Student: The target is a bacterial L-rhamnose mutarotase: MKQAFVMQLKPGCEAQYRQRHDEIWPDLVVLLKDYGIADYHIYLQPQTLQLFAHCSVPDNFDGAALKQEAVMQRWWHSMSPLMATLPGSHEPLSIPLQPMFCLE
The starting binder is an antibody Fv: VH: EVQLLESGPGLVKPSQTLSLTCTVSGGSIISRSNAWSWIRQHPGKGLEWIGYISPSGTTLYNPSLKSRVAMSVDTSKNQFSLTLSSVTAADTAVYYCARLNRKKMTFDIWGQGTLVTVSS VL: DIQMTQSPSSLSASVGDRVTIACRASQSIGNWVNWYQQKPGKAPKLLIYAAKKLQSGVPSRFSGSGSGTDFTLTISSVRPEDFATYFCQQSFSSPYTFGQGTKVDIK

Here is the predicted structure of the unmutated complex.
Amino acid sequence: MKQAFVMQLKPGCEAQYRQRHDEIWPDLVVLLKDYGIADYHIYLQPQTLQLFAHCSVPDNFDGAALKQEAVMQRWWHSMSPLMATLPGSHEPLSIPLQPMFCLE
Amino acid sequence: EVQLLESGPGLVKPSQTLSLTCTVSGGSIISRSNAWSWIRQHPGKGLEWIGYISPSGTTLYNPSLKSRVAMSVDTSKNQFSLTLSSVTAADTAVYYCARLNRKKMTFDIWGQGTLVTVSS
Amino acid sequence: DIQMTQSPSSLSASVGDRVTIACRASQSIGNWVNWYQQKPGKAPKLLIYAAKKLQSGVPSRFSGSGSGTDFTLTISSVRPEDFATYFCQQSFSSPYTFGQGTKVDIK
Repeated sequence: MKQAFVMQLKPGCEAQYRQRHDEIWPDLVVLLKDYGIADYHIYLQPQTLQLFAHCSVPDNFDGAALKQEAVMQRWWHSMSPLMATLPGSHEPLSIPLQPMFCLE
Repeated sequence: EVQLLESGPGLVKPSQTLSLTCTVSGGSIISRSNAWSWIRQHPGKGLEWIGYISPSGTTLYNPSLKSRVAMSVDTSKNQFSLTLSSVTAADTAVYYCARLNRKKMTFDIWGQGTLVTVSS
Repeated sequence: DIQMTQSPSSLSASVGDRVTIACRASQSIGNWVNWYQQKPGKAPKLLIYAAKKLQSGVPSRFSGSGSGTDFTLTISSVRPEDFATYFCQQSFSSPYTFGQGTKVDIK
């Protein structure tokens, strides 16, 4: 099952955002793979600083459980200075994207 | 109640491969909230984390041992295993299997430990 | 790698004494510190997690404090059953590392 969403980077944080992902924590990679997340891509629109992401998740994907994982919350805490977050949270503010076309 | 028990040979010759198995009882090895770890304790020294294997079989090893270590899971037997190749006397230690609770990032359940001696 | 340094390496205490064990991380690790008790011939037992939180079934005389780089385990009134070696452990970043241990002897 495909998922896509958009997040918002703060001004001046482009290089640090990229560097943090280039140096992604090995424990986070293990965690994301355990939840079945695959083909995870993030793209930056450089004028608006929107971060467009898409990935594949399994049909039984438990996103609520993933949000409660210690490594996930620690990652969000470390990234929260660079991007917009949900009110009272370190979780990135993300807007789900509606699928419009798929060429197979 | 979840319990862990190490098994394997207590004596290994230098240059051989150390093999250990941990049997999990009272709980499932495939529970997503846990990872399964090996930790060793050298005589008169502290504890050294060897690595873990996740429920999906993804491994993460201590870089100091990465070239010699392998871990695997056998879900049909509810077991996970450690191999350490090319052993020397420096690998003599008590070996523990332990559950990593990933919600708390704690080693909250340990086996009793098994002494492995590397000697001719 | 994050080094965890404990002090003292050993201490002696009488029943009823307040015991304090220090642990220092080589870099800031937030509150990602656990404390374990190990009795002779036994596996380590989890006491404290997230620097300050008491594991279920652990007596309330055990407490943890600190954040960043400096952490403390306190036993408010030592009991005979508290004779053991105590380890701090960082859970912030792999490889997960332990302090060298503090042996507590009961006089």
Where do they meet?

Tutor: At a mostly helical site, including P26, D27, V30, K33, D34 and Y35 in one stretch and Q68, E69, A70, V71 and R74 in another. Target residues have no prefix, while H: and L: mark the binder's heavy and light chains, each numbered sequentially. All structures and shifts in binding here are predictions, not measurements.

Student: L:W32 rests against R74, and L:Y96 hydrogen-bonds to D27. Which way does L:W32L + L:Y96F shift affinity?

Tutor: Neither way; predicted affinity is about the same, so the starting design stays. Leucine still meets R74, phenylalanine only grazes D27, and L:S91 loses its backbone hydrogen bond to R74. Neither lost bond seems essential.

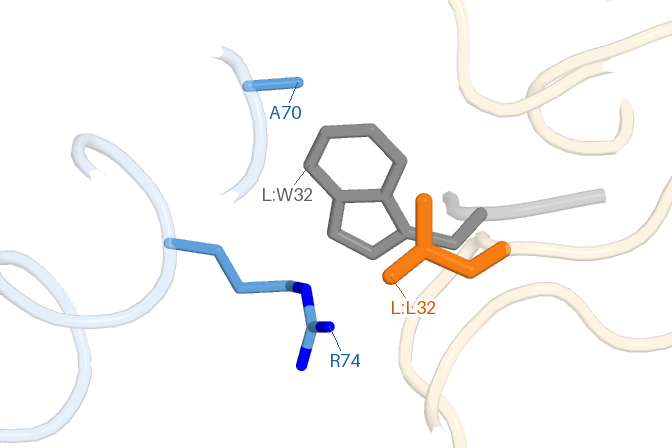
L:W32L beside A70 and R74, with the old side chain gray, the new one orange and target residues blue. Throughout, dashed lines are the polar contacts of just the one model drawn; the text follows the consensus of the predictions, so the two can differ.

Student: L:S91 bonds to R74 through its backbone. Does L:S91G favour or disfavour binding?

Tutor: Neither, in the prediction, so serine stays. Glycine makes the same bond, which needs no side chain.

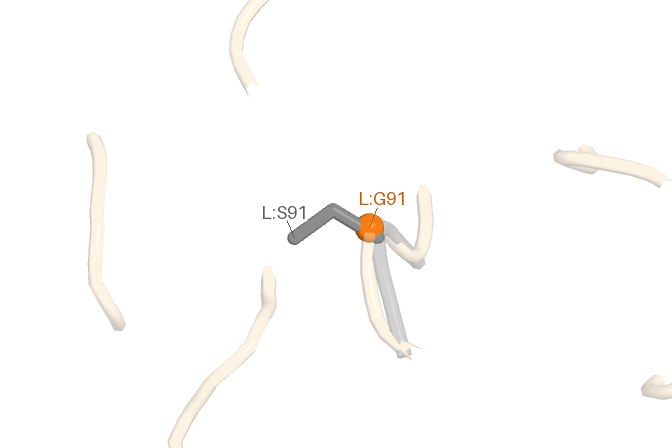
L:S91G, with no target residue near enough to draw.

Student: H:T58 lies against V30. What is the net effect of H:T58N?

Tutor: A predicted gain in binding, making this the best design so far. Asparagine contacts K33 and hydrogen-bonds to D34. Elsewhere, H:R32 gains a hydrogen bond to Y35 and H:S56 loses one to D34. The longer amide probably suits these charged neighbours better than threonine does.

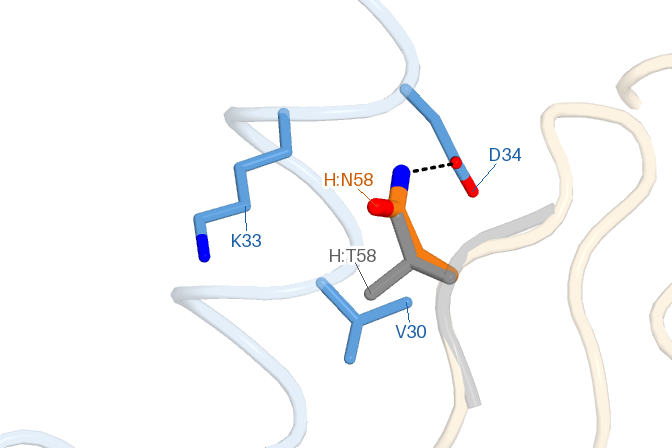
H:T58N with V30, K33 and D34.

Student: H:R102 forms a salt bridge with D34. What's the verdict on H:R102K?

Tutor: Neutral for modelled binding, so arginine remains. Lysine bridges to both D34 and E69, suggesting that either positive side chain serves.

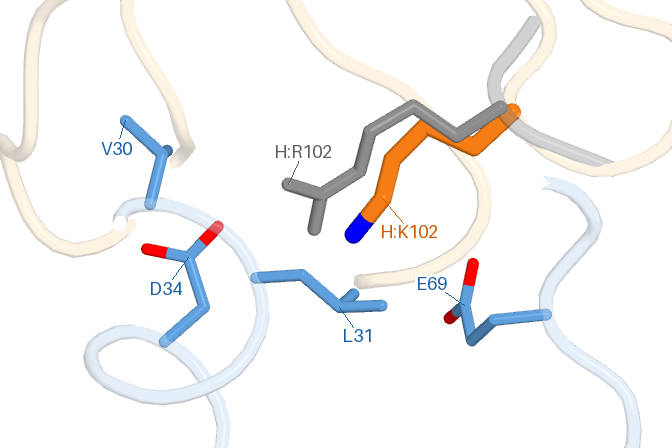
H:R102K among V30, L31, D34 and E69.

Student: H:P55 only brushes D34, while H:L60 sits against P26 and D27. Where does H:P55E + H:L60I move affinity?

Tutor: Expected affinity holds about level, and neither change is kept. Glutamate finds no steady partner. Isoleucine adds V30 to leucine's contacts, H:Y52 settles against D27 and H:N58 against V30, but the extra packing brings the pair no evident benefit.

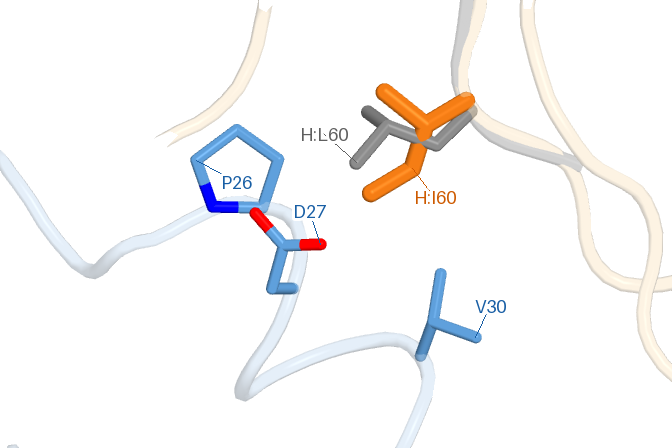
H:L60I beside P26, D27 and V30.

Student: L:S93 hardly reaches R74. Does L:S93A help or hinder binding?

Tutor: It is predicted to do neither, and is set aside. Alanine is just as peripheral, which may explain the tolerance, although H:R32 loses its hydrogen bond to Y35.

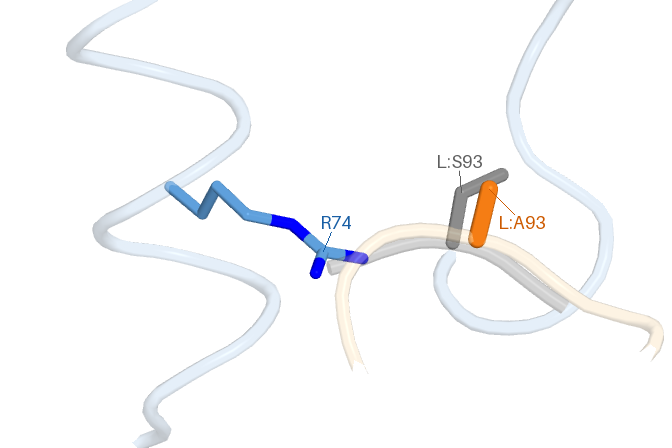
L:S93A near R74.

Student: H:R32 leans on Y35, hydrogen-bonds to it and forms a salt bridge with D62. H:L60 contacts P26 and D27. What is the net effect of H:R32K + H:L60I?

Tutor: No net effect on computed binding, so both are dropped. Lysine keeps only the packing against Y35, while isoleucine and H:N58 again pick up V30. Arginine's polar contacts here look dispensable.

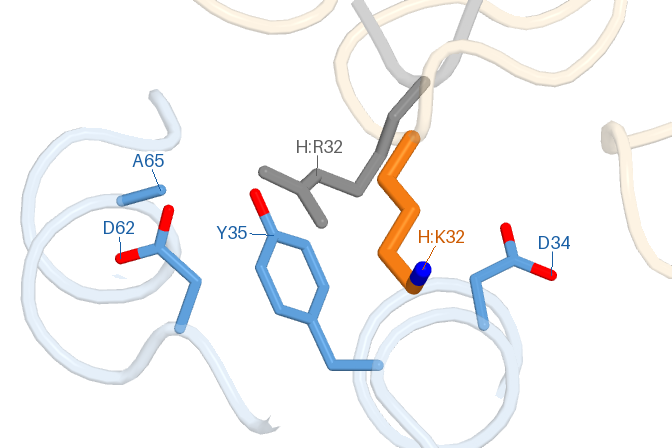
H:R32K with D34, Y35, D62 and A65.

Student: So H:R32 still engages Y35 and D62, while H:K103 just grazes A70. What's the verdict on H:R32V + H:K103R?

Tutor: Favourable: predicted binding improves, and both join H:T58N in the best design so far. Valine gives up the polar bonds and nestles against D34 and Y35. The new arginine lies along Q68 and E69, forming a salt bridge with E69. Compact packing, the new charge pair or both could be responsible; this trial cannot separate them.

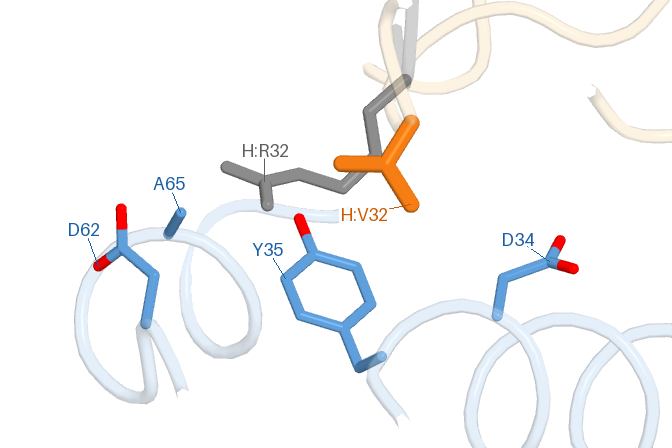
H:R32V with D34, Y35, D62 and A65.

Student: H:L60 touches P26 and D27, and L:S94 hydrogen-bonds to D27. In which direction does H:L60Y + L:S94T shift affinity?

Tutor: Downward; affinity is expected to drop, so the pair is discarded. Tyrosine contacts only P26, and threonine merely skims P26 and D27. The loosened hold on D27 is a plausible cause, though neither change can be blamed alone.

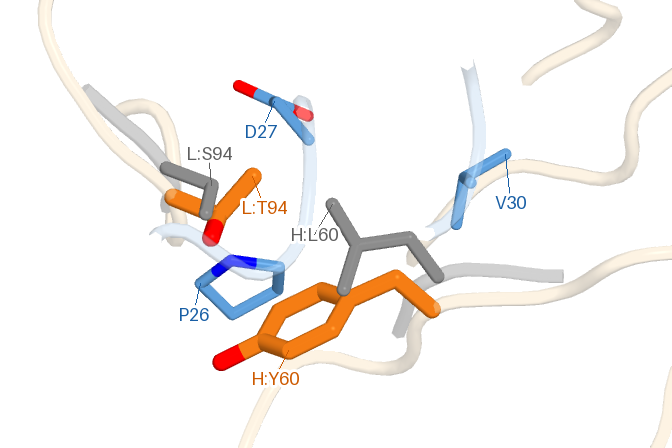
H:L60Y + L:S94T near P26, D27 and V30.

Student: L:F92 lies against R74 and bonds to it through the backbone. Does L:F92N favour or disfavour binding?

Tutor: Neither, as modelled, and phenylalanine stays. Asparagine loses the packing but retains the backbone bond, so the ring seems to add little.

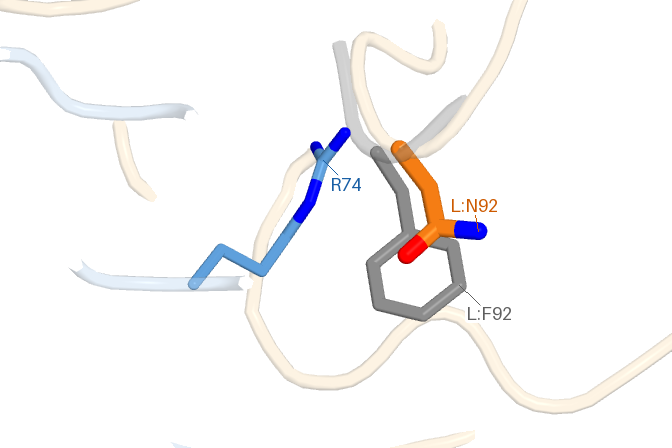
L:F92N beside R74.

Student: H:Y52 hydrogen-bonds to D27 and rests on V30. What does H:Y52R do to binding overall?

Tutor: It gives a predicted net gain and enters the best design so far. Arginine keeps the V30 contact and trades the D27 bond for a salt bridge with D34. H:N58 gains a hydrogen bond to the K33 backbone, H:R102 gains packing and a salt bridge with E69, and H:L60 leaves P26. A long, positive side chain probably fits because it can cover V30 while reaching D34.

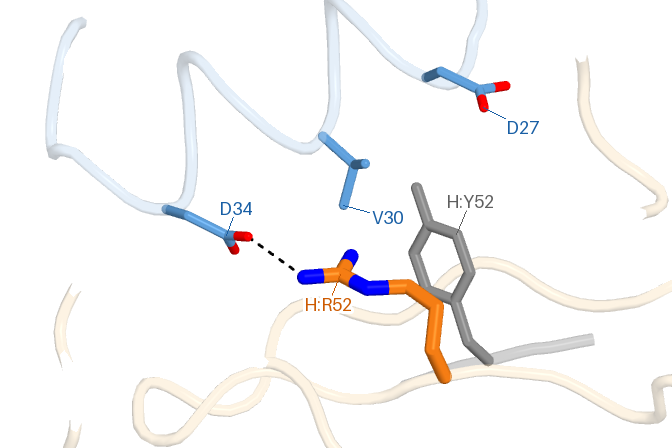
H:Y52R with D27, V30 and D34.

Student: H:M105 sits against V71, and L:S94 now bonds to D27 through both backbone and side chain. What's the verdict on H:M105D + L:S94T?

Tutor: Strongly unfavourable, with far weaker predicted binding, so neither is kept. Aspartate leaves V71, contacts A70 and forms a salt bridge with R74; threonine touches D27 but loses the backbone bond. H:R52 loses V30 and H:N58 loses K33, while H:S56 regains its D34 bond. Putting a charge in place of hydrophobic packing may cost more than the bridge repays, but L:S94T appears in the earlier unfavourable pair too and may share the blame.

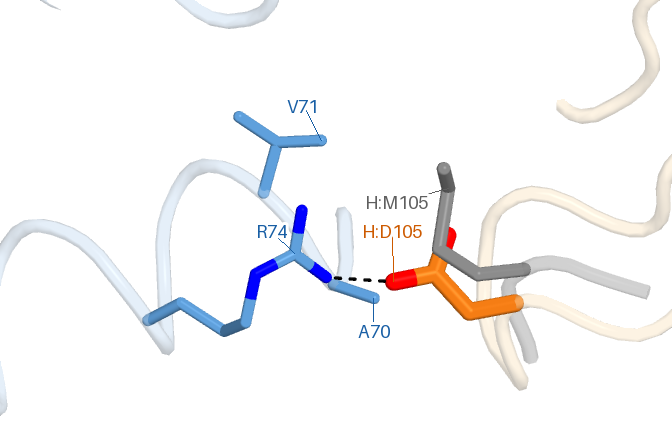
H:M105D among A70, V71 and R74.

Student: In the best design so far, H:R103 rests against Q68. Which way does H:R103P move affinity?

Tutor: Downward, by the prediction, so arginine stays. Proline scarcely reaches Q68, E69 or A70. The hydrogen bond from H:S33 to E69 disappears, as does the one between the H:R102 and A70 backbones. Proline probably both sacrifices reach and distorts this loop, CDR-H3.

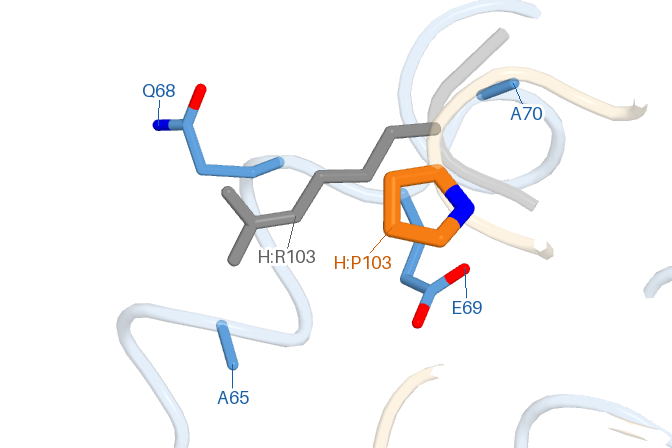
H:R103P with A65, Q68, E69 and A70.

Student: H:R52 covers V30 and pairs with D34. Does H:R52H help or hinder binding?

Tutor: It hinders modelled binding and is dropped. Histidine makes no stable target contact, H:N58 loses K33, and H:R102 loses a contact with L31. H:V32 and H:S56 gain contacts with D34, apparently without compensating. Histidine is likely too short and too weakly charged to replace arginine.

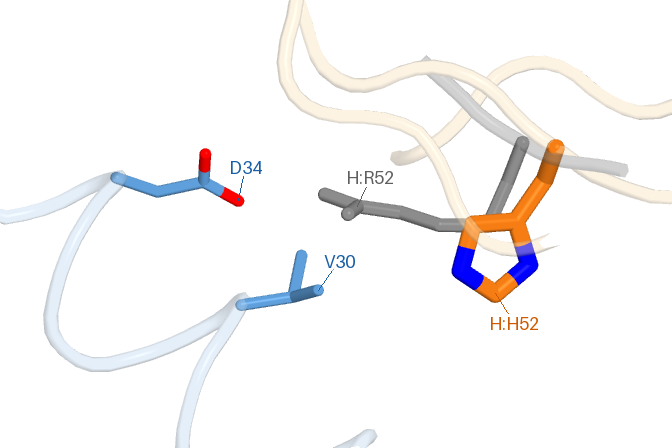
H:R52H near V30 and D34.

Student: L:S94 has its backbone and side-chain bonds to D27. What is the net effect of L:S94K?

Tutor: A net loss in predicted binding, so serine remains. Lysine lies against P26 instead of pairing with D27. H:R52 loses V30 and H:N58 loses K33, though H:S56 regains D34 and H:L60 regains P26. A small, well-placed hydroxyl seems to suit this spot better than a long side chain, even one whose charge complements D27.

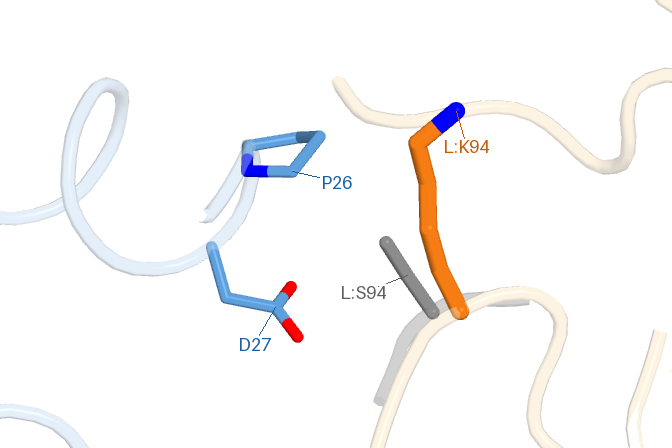
L:S94K beside P26 and D27.

Student: L:F92 still has its packing and backbone bond with R74. What's the verdict on L:F92N with H:Y52R in place?

Tutor: Neutral again: computed binding is about the same, and phenylalanine stays. Asparagine keeps the backbone bond and this time replaces the packing with a side-chain hydrogen bond to R74, to no apparent advantage.

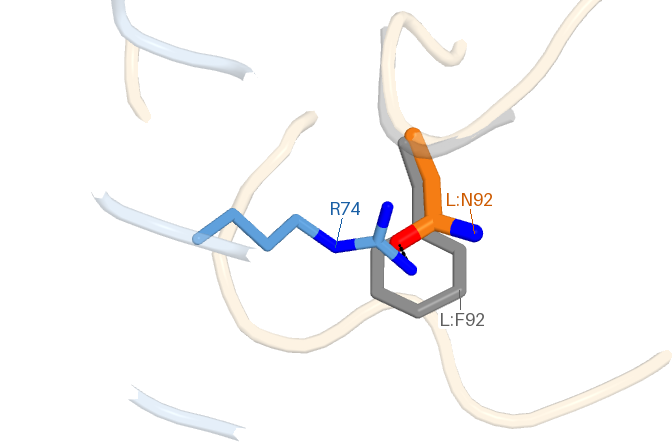
L:F92N next to R74.

Student: Which design is best overall?

Tutor: The one carrying H:R32V + H:Y52R + H:T58N + H:K103R, with the light chain unchanged. It is predicted to bind far better than the start, with a confidently modelled interface: VH: EVQLLESGPGLVKPSQTLSLTCTVSGGSIISVSNAWSWIRQHPGKGLEWIGRISPSGNTLYNPSLKSRVAMSVDTSKNQFSLTLSSVTAADTAVYYCARLNRRKMTFDIWGQGTLVTVSS VL: DIQMTQSPSSLSASVGDRVTIACRASQSIGNWVNWYQQKPGKAPKLLIYAAKKLQSGVPSRFSGSGSGTDFTLTISSVRPEDFATYFCQQSFSSPYTFGQGTKVDIK

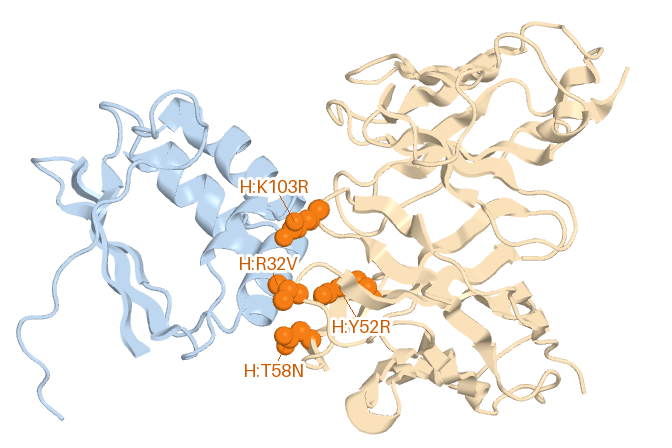
The whole final complex, with the target pale blue, the binder pale orange and side chains that differ from the start as orange spheres.

Student: What does this target want from a binder?

Tutor: The predictions favour positive charge and hydrogen-bond donors around acidic D34 and E69. That means arginine at H:52, arginine or lysine at H:102, and asparagine at H:58 reaching K33 and D34, supported by H:S54 and H:S33. They also favour valine at H:32 against Y35 together with arginine at H:103 against Q68.

They favour keeping hydrophobic H:M105 on V71, small L:S94 bonded to D27, and leucine or isoleucine at H:60, though the evidence for H:105 and H:60 comes only from paired changes. Around R74, the light chain tolerates several side chains without a predicted gain.

The changes to avoid are histidine at H:52, proline at H:103, lysine at L:94, and L:S94T combined with either H:L60Y or, especially, H:M105D.